Q: The target is an Arc family DNA-binding protein from the Rhizobium/Agrobacterium group, possibly just one domain of it: MSREDPQLKLRVTEEMKAWLTERARVNGRSVNAEIVARLEAAQSGGGGEATEWQRRFEEEHHAFLRMDDMFTKQMEMVDHFRRLLSRANREVFQQAGAIETLASIILELDDAPSPEIKESVERILESAKQVKAEFGKTFQADSSN

The starting design is a 67-residue minibinder: NIYIIIALRRNERYLEKVPARLEESSRSGGGDDRADIRTLLRMLEEMITAPEEILKLLKALEAEEER

Co-folded model of the target and the binder:
């Protein structure tokens, strides 16, 4: 660097200044020499450092695209599963209702079942009511569509 | 999950049969331990299993989403 060269004053971010200072230290030259070398490499268009940065950028970009593709496919699987559950929810609500009705009919027979059978049917009835109540909230919300 | 769909389709076939079996049990009279009533009970026990498992899966998925 000649002291007779023209001066150029620039304002840079604190982060860029620190980065340039560290790069100049690693390369064993002044910050001004580091900047000039990088600008000369850009003018020539063939600096090995510029080619290396392009290669690394492309590698990171491709890695990001692969991760983004994997994430997209996972979200599609989640959406598919949610749609499957939504259809199953309507069927579960309907089947729990049918089971509740059938269990109630058995309990209302004129000749009541034995206490053992009655207790078993009552457990099924209560389970069907619980399922129906839980899925009824979702089904009623979806019926507006 | 294919097993849930299979169980729900099985339950549909059972539900088609249960009304006729219930009518047969009603005409026989008596509410004691007849083979028809025990058969209906077993069918109900089998049918309720799939809705209970689906409810358990739903609660597990809701817990995962809240993390």
């Amino acid at each position: 660097m000649s002291r007779e060269d023209p001066q150029l004053k620039l304002r840079v971010t604190e982060e860029m200044k620190a980065w340039l200072t560290e790069r100049a230290r690693v390369n064993g030259r002044s910050v001004n020499a580091e900047i000039v070398a990088r600008l000369e490499a850009a003018q020539s268009g063939g600096g090995g450092e510029a080619t290396e940065w392009q290669r690394r950028f492309e590698e990171e970009h491709h890695a990001f695209l692969r991760m983004d593709d994997m994430f997209t496919k996972q979200m599609e699987m989640v959406d598919h599963f949610r749609r499957l559950l939504s259809r199953a929810n309507r069927e579960v609500f309907q089947q729990a209702g049918a089971i509740e009705t059938l269990a109630s009919i058995i309990l209302e027979l004129d000749d009541a079942p034995s206490p053992e059978i009655k207790e078993s049917v009552e457990r099924i009835l209560e389970s069907a009511k619980q399922v129906k109540a839980e899925f009824g909230k979702t089904f009623q919300a979806d019926s507006s569509n | 999950n294919i097993y849930i769909i299979i169980a729900l389709r099985r339950n549909e076939r059972y539900l088609e049969k249960v009304p006729a079996r219930l009518e047969e049990s009603s005409r026989s009279g008596g509410g004691d331990d007849r083979a028809d009533i025990r058969t209906l009970l077993r069918m109900l026990e089998e049918m309720i299993t799939a809705p209970e498992e689906i409810l358990k899966l739903l609660k597990a998925l809701e817990a995962e989403e809240e993390r």

How does it sit?

A: It has two helices joined by a loop, and the prediction cannot place it reliably on the target. Every structure and outcome here is computed, so effects on binding are plausible estimates rather than measurements. Each design is compared with the template, the best one so far.

Q: What happens with G to E at position 31, in the binder's loop, and M to I at position 47, in its second helix?

A: Neither original residue has a dependable contact. The design ranks lower and still has no settled position, so there is no interface to explain the drop.

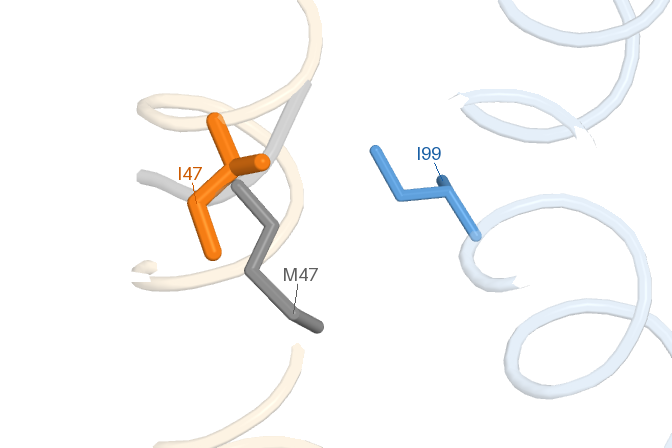
M to I at position 47 near target I99, with the old side chain in gray, the new one in orange and the target in blue. Throughout, dashed lines are the polar contacts of just the one model drawn; the text goes by what most predictions agree on, which may be fewer bonds.

Q: And E to D at position 52, in the second helix?

A: E52 has no known partner, and the swap is predicted to impair binding. Placement remains uncertain. D keeps the charge but is shorter and less suited to helices, which may matter.

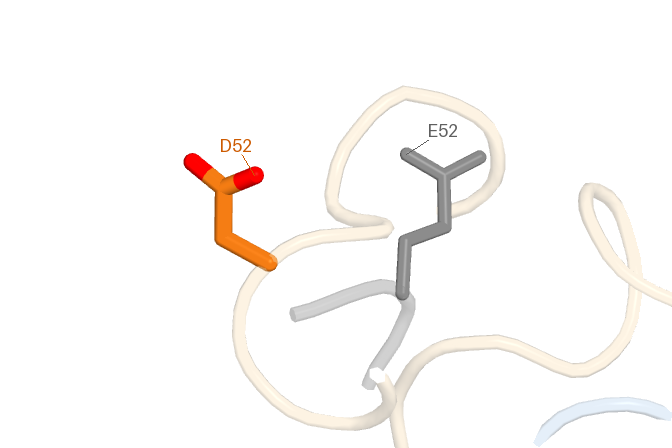
E to D at position 52, with the old binder laid onto the new pose and no target residue close enough to draw.

Q: What about D to Q at position 33, R to L at position 38 and I to V at position 48?

A: All lie in the second helix, without established contacts. Together they score below the starting design. The binder is still not reliably docked, and no single swap can be blamed.

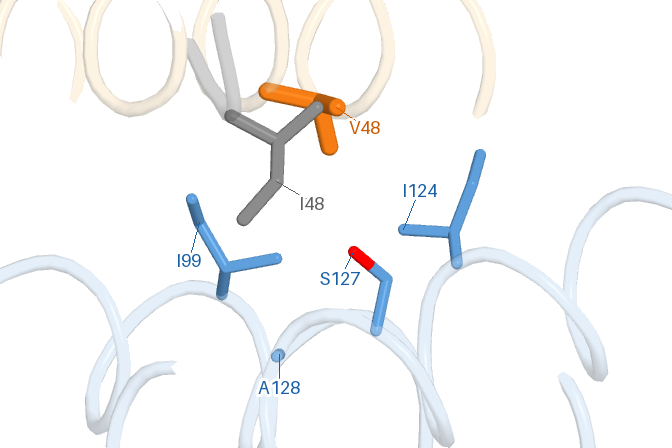
I to V at position 48, with target I99, I124, S127 and A128.

Q: How does L to A at position 41, in the same helix, fare?

A: L41 has no assignable contact either. This design ranks higher and becomes the template. The binder now has a defined position, with A41 grazing target I117, V121 and I124. A small side chain probably lets the helix settle against this hydrophobic patch where leucine would crowd it.

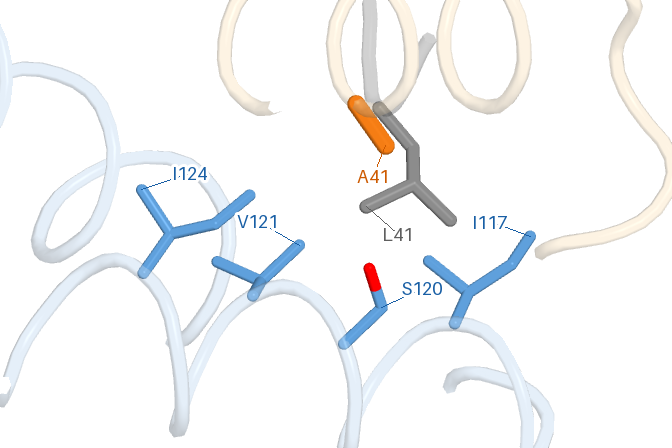
L to A at position 41, with target I117, S120, V121 and I124.

Q: What of N to W at position 1, L to Y at position 22 and D to S at position 32?

A: N1, at the binder's tip, brushes target F81. L22, in the first helix, rests on target I105, while D32, in the second, has no consistent partner. The design ranks far worse and loses its defined position. Either aromatic ring might fit poorly, but the effects cannot be separated.

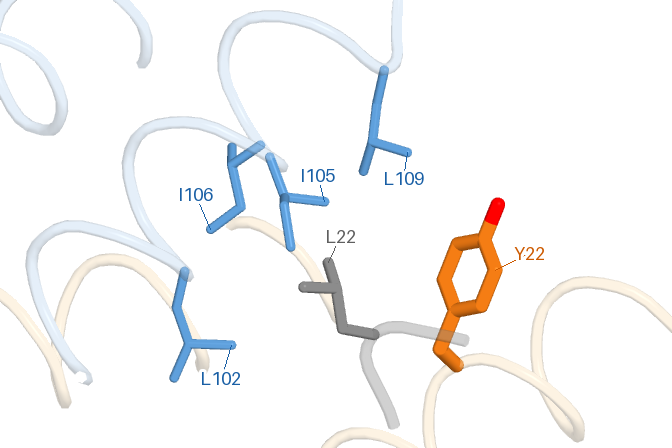
L to Y at position 22, laid onto the earlier design's pose, with target L102, I105, I106 and L109.

Q: Suppose the swap is V to W at position 18, in the first helix?

A: V18 sits against target L102. With tryptophan the design scores below the template, and its placement becomes unreliable. The broad double ring may be hard to accommodate there.

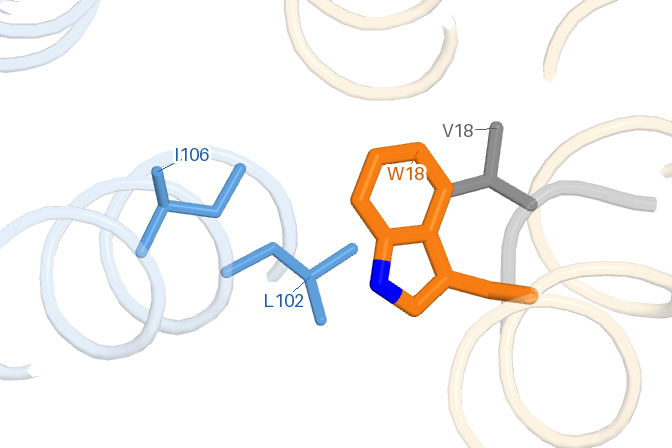
V to W at position 18, with target L102 and I106.

Q: And N to M at position 1?

A: N1 has only its light touch on target F81. The swap is predicted to improve binding and is carried forward. M1 lies against target L84, and a flexible, nonpolar chain plausibly suits that greasy surface better than a short amide.

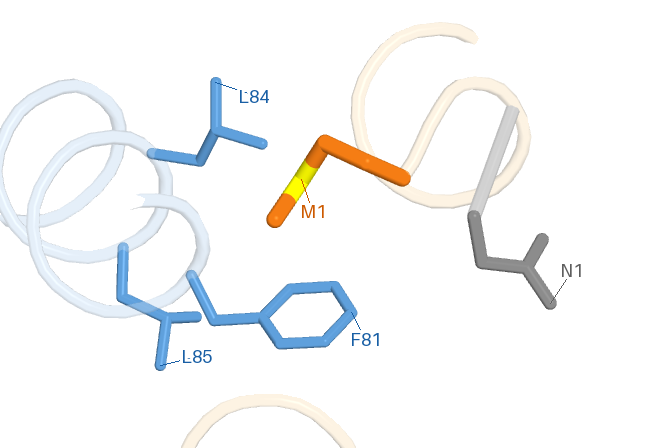
N to M at position 1, with the old binder laid onto the new pose, beside target F81, L84 and L85.

Q: What comes of I to F at position 5, R to Q at position 34 and I to L at position 37?

A: I5, in the first helix, has no lasting contact. In the second, R34 skims target I117 and I37 leans on target L109. The combination ranks better and is the new template. F5 covers target L84 and A88, and L37 meets target P113 and I117. Q34 lies along target P113 and S114, hydrogen bonding to the backbone of S114. Added nonpolar burial and that bond could both help, though no swap is tested alone.

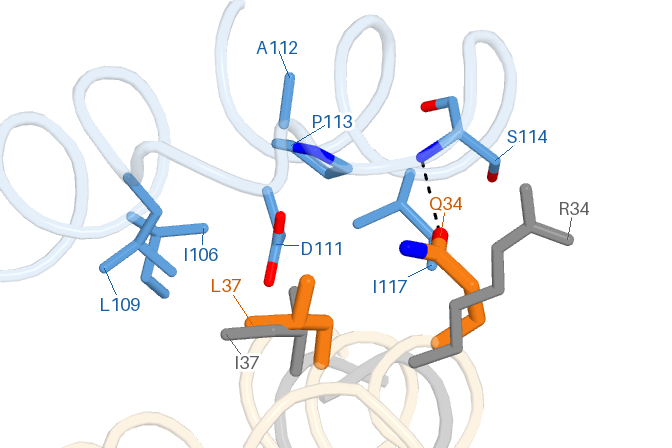
I to L at position 37 and R to Q at position 34, with target residues including L109, P113, S114 and I117.

Q: How about L to Q at position 8 and E to N at position 12, both in the first helix?

A: L8 presses against target V92 and makes a backbone hydrogen bond to target Q95. E12 sits near the like charge of target E91. The pair ranks lower. N12 hydrogen bonds to Q95, but Q8 only brushes target A88, E91, V92 and Q95, and binder F5 loses target L84. Looser hydrophobic packing may outweigh the relief of repulsion.

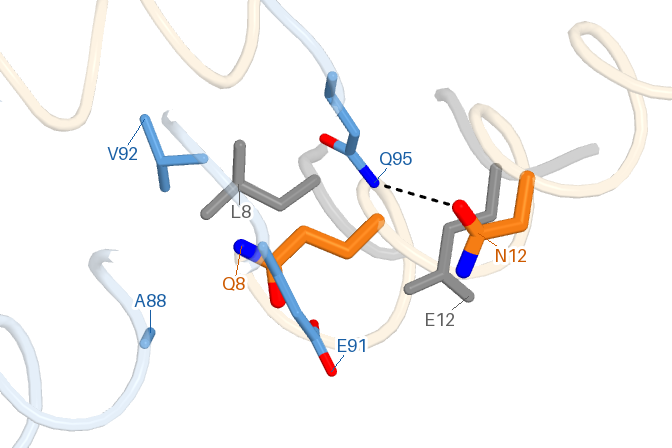
L to Q at position 8 and E to N at position 12, with target A88, E91, V92 and Q95.

Q: And E to G at position 45, I to Q at position 48 and L to K at position 55?

A: Along the second helix, E45 forms a salt bridge with target R123, I48 nestles among target I99, I124, S127 and A128, and L55 meets target V131, E134 and F135. The design scores far below the template, with no trustworthy docking. Polar groups at hydrophobic contacts are a likely cost, as are the missing salt bridge and a helix-loosening glycine.

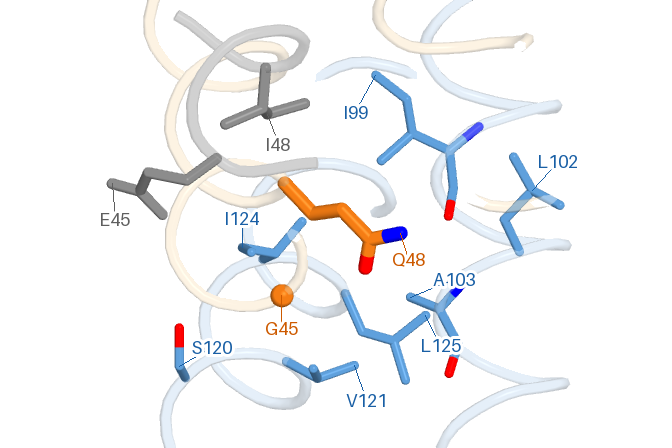
I to Q at position 48 and E to G at position 45, laid onto the earlier design's pose, with target residues including I99, V121 and I124.

Q: What if L to Q at position 8 accompanies I to Q at position 48 and L to K at position 55?

A: Their original partners include target V92, I99 and F135, respectively. This is predicted to impair binding severely, and the placement is lost. Binder E45 is intact here, which suggests that stripping nonpolar side chains from the interface is damaging enough.

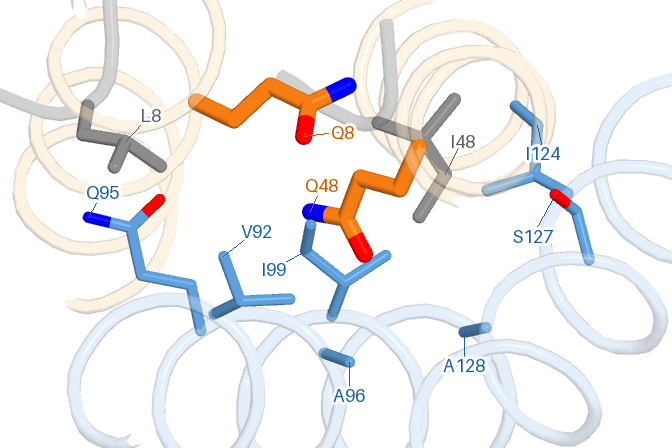
I to Q at position 48 and L to Q at position 8, laid onto the earlier design's pose, with target residues including V92, I99 and I124.

Q: What does D to E at position 33 do?

A: D33, early in the second helix, lies near the negative charge of target D111. The ranking is about the same, so the template stays. E33 touches D111, and a salt bridge appears between binder R9 and target E91, but the like charges remain neighbours, perhaps limiting any gain.

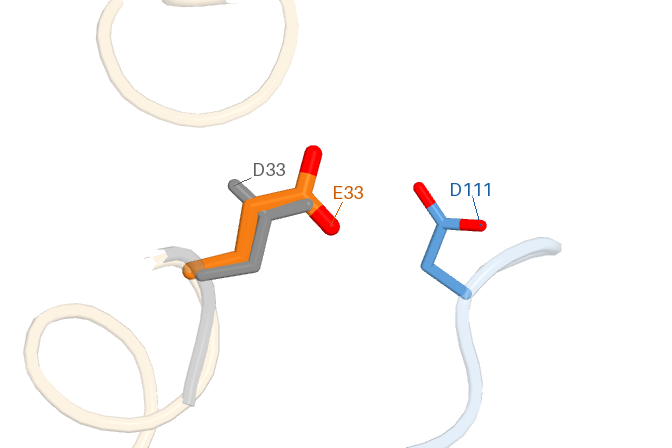
D to E at position 33, with target D111.

Q: And R to G at position 38 with P to L at position 51?

A: Both are in the second helix, R38 against target I117 and P51 against target V131. The design scores above the template and replaces it. G38 hardly reaches I117, while L51 fits against target V92, Q95 and A96. Binder F5 gains target R87, L8 gains target E91, and R9 forms a salt bridge with E91. Meanwhile binder E45 loses its bridge to target R123, I54 loses target F135, and L55 loses target V131. Replacing proline may regularize the helix while adding nonpolar surface, but the credit cannot be divided.

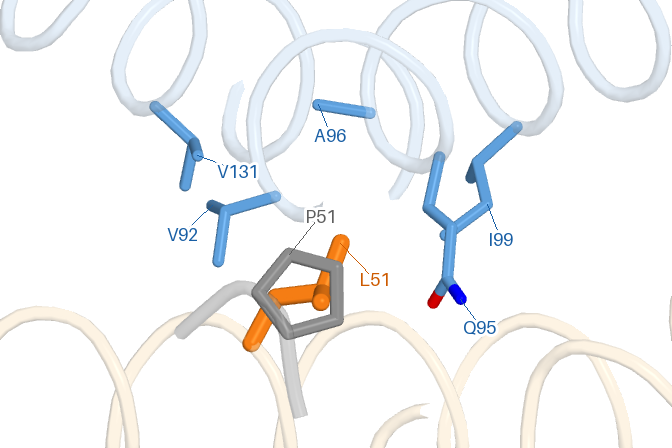
P to L at position 51, with target V92, Q95, A96, I99 and V131.

Q: How do L to Q at position 8, V to A at position 18 and I to Q at position 48 fare?

A: L8 now contacts target A88, E91 and Q95, V18 touches target L102, and I48 holds its site between target I99 and I124. The design ranks far lower and cannot be placed with confidence. Each swap reduces hydrophobic contact surface, which probably weakens the grip of both helices.

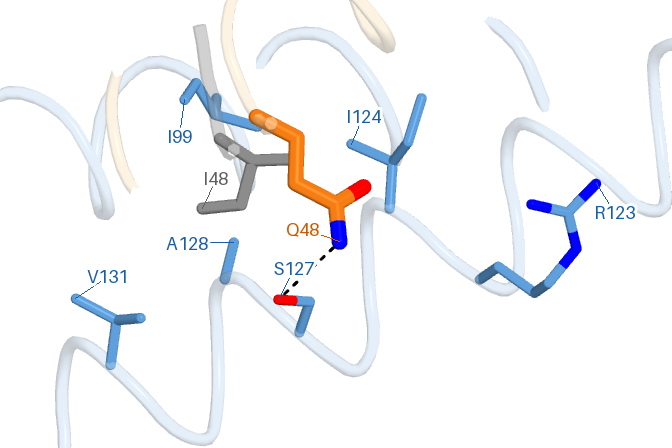
I to Q at position 48, with target residues including I99, I124, S127 and A128.

Q: What about K to Y at position 59, late in the second helix?

A: K59 makes glancing contact with target E134. The design scores level with the template and is not kept. Y59 lies against E134 and hydrogen bonds to it, perhaps only making up for the lost attraction between opposite charges.

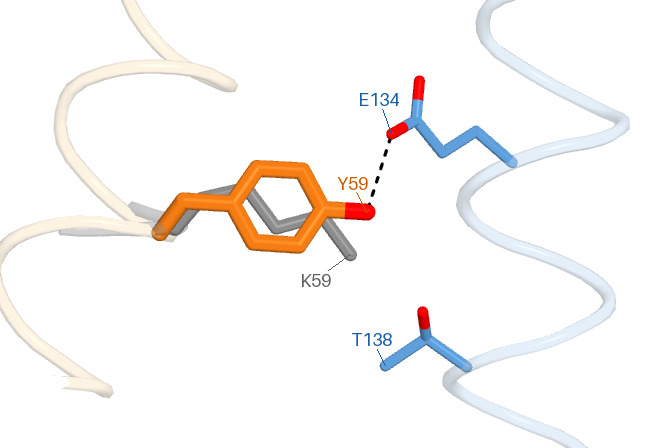
K to Y at position 59, with target E134 and T138.

Q: And D to E at position 33 on the current template?

A: D33 is still close to target D111. Again the ranking hardly moves, and D stays. E33 reaches D111, but a longer side chain presumably does little while the charges match.

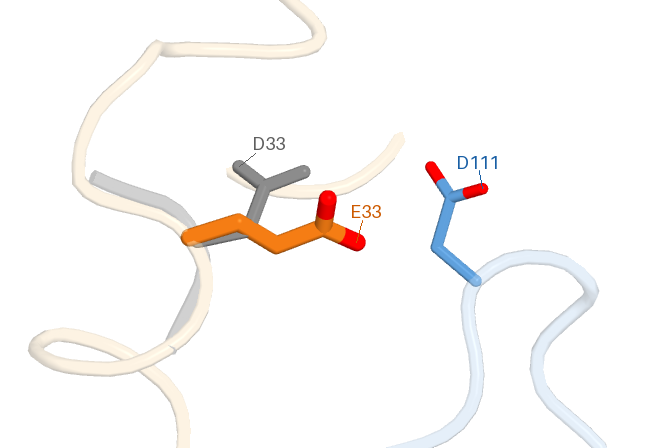
D to E at position 33 on the current template, with target D111.

Q: What happens with E to F at position 65, near the binder's C-terminus?

A: E65 rests against target R82 and forms a salt bridge with it. Predicted binding is essentially unchanged, so E remains. F65 contacts target V78, F81 and R82, while binder E52 loses a hydrogen bond to target S127. New packing seems to offset the lost polar interactions.

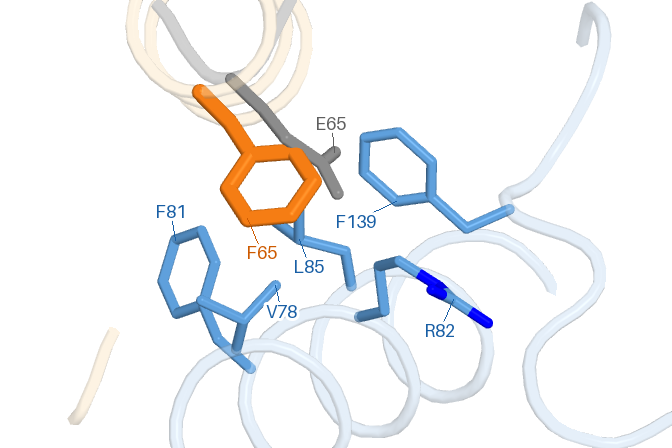
E to F at position 65, with target V78, F81, R82, L85 and F139.

Q: And V to Y at position 18?

A: V18 lies against target L102. This design ranks alongside the template, which is retained. Y18 reaches target L102 and I106, and binder L55 regains target V131. However, binder L22 loses I106, and Q34 loses a hydrogen bond to the backbone of target A112. Gains and losses may cancel. Size alone thus seems a poor explanation for tryptophan's result on an earlier template, and ring shape or context may matter.

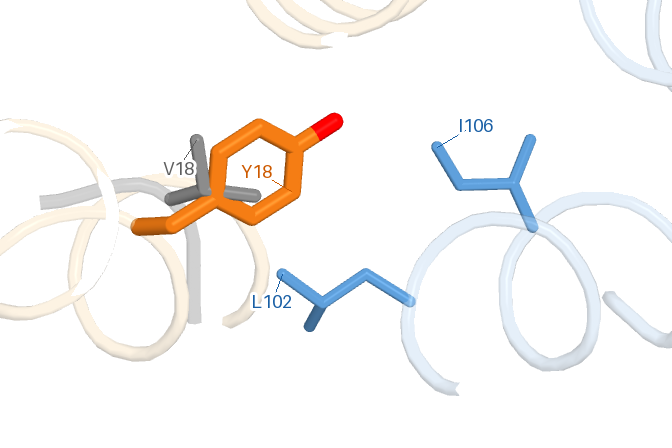
V to Y at position 18, with target L102 and I106.

Q: What about M to F at position 1?

A: M1 lies across target F81, L84 and L85. The design ranks far worse, so methionine stays. F1 touches those same residues, and the contacts do not explain the drop.

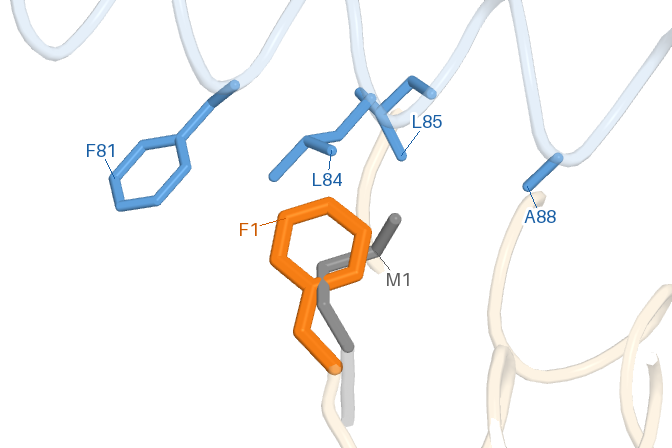
M to F at position 1, with target F81, L84, L85 and A88.

Q: Which design is best overall?

A: The template carrying M1, F5, Q34, L37, G38, A41 and L51 ranks far higher than the start and has a confidently predicted interface. Its sequence is: MIYIFIALRRNERYLEKVPARLEESSRSGGGDDQADLGTLARMLEEMITALEEILKLLKALEAEEER

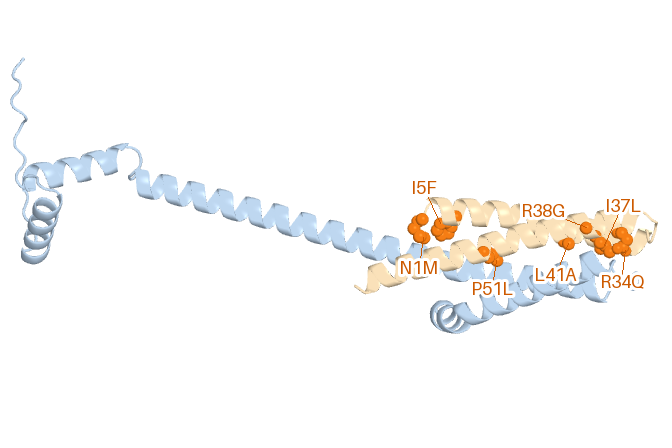
The whole final complex, with the target in pale blue, the binder in pale orange and side chains that differ from the start as orange spheres.

Q: What does this target want from a binder?

A: The predictions favor a long hydrophobic face along the target's helices, from F81 to F135. On one side of the binder, M1 and F5 cover the patch around target L84, and L8, L15, V18 and L22 continue toward target L109. On the other, L37, L44, M47, I48, L51, I54, L55, L58 and L61 supply nonpolar contacts, with I48 seated between target I99 and I124. Many of these are never varied alone, so their importance is inferred from the structure. The clearest single preferences are small alanine at binder position 41 and flexible methionine at position 1.

Polar side chains complete the modelled interface. Binder R9 and E65 pair with target E91 and R82, Q34 bonds to the backbone of target A112 and S114, and N11, E52 and E62 hydrogen bond to target Q95, S127 and N89, respectively.

The predictions argue against phenylalanine at binder position 1, tryptophan at 18, and combinations of polar swaps at 8, 48 and 55. Aromatic rings at 59 and 65, or tyrosine at 18, add contacts without a predicted benefit, so extra contact alone is a poor reason to keep a swap.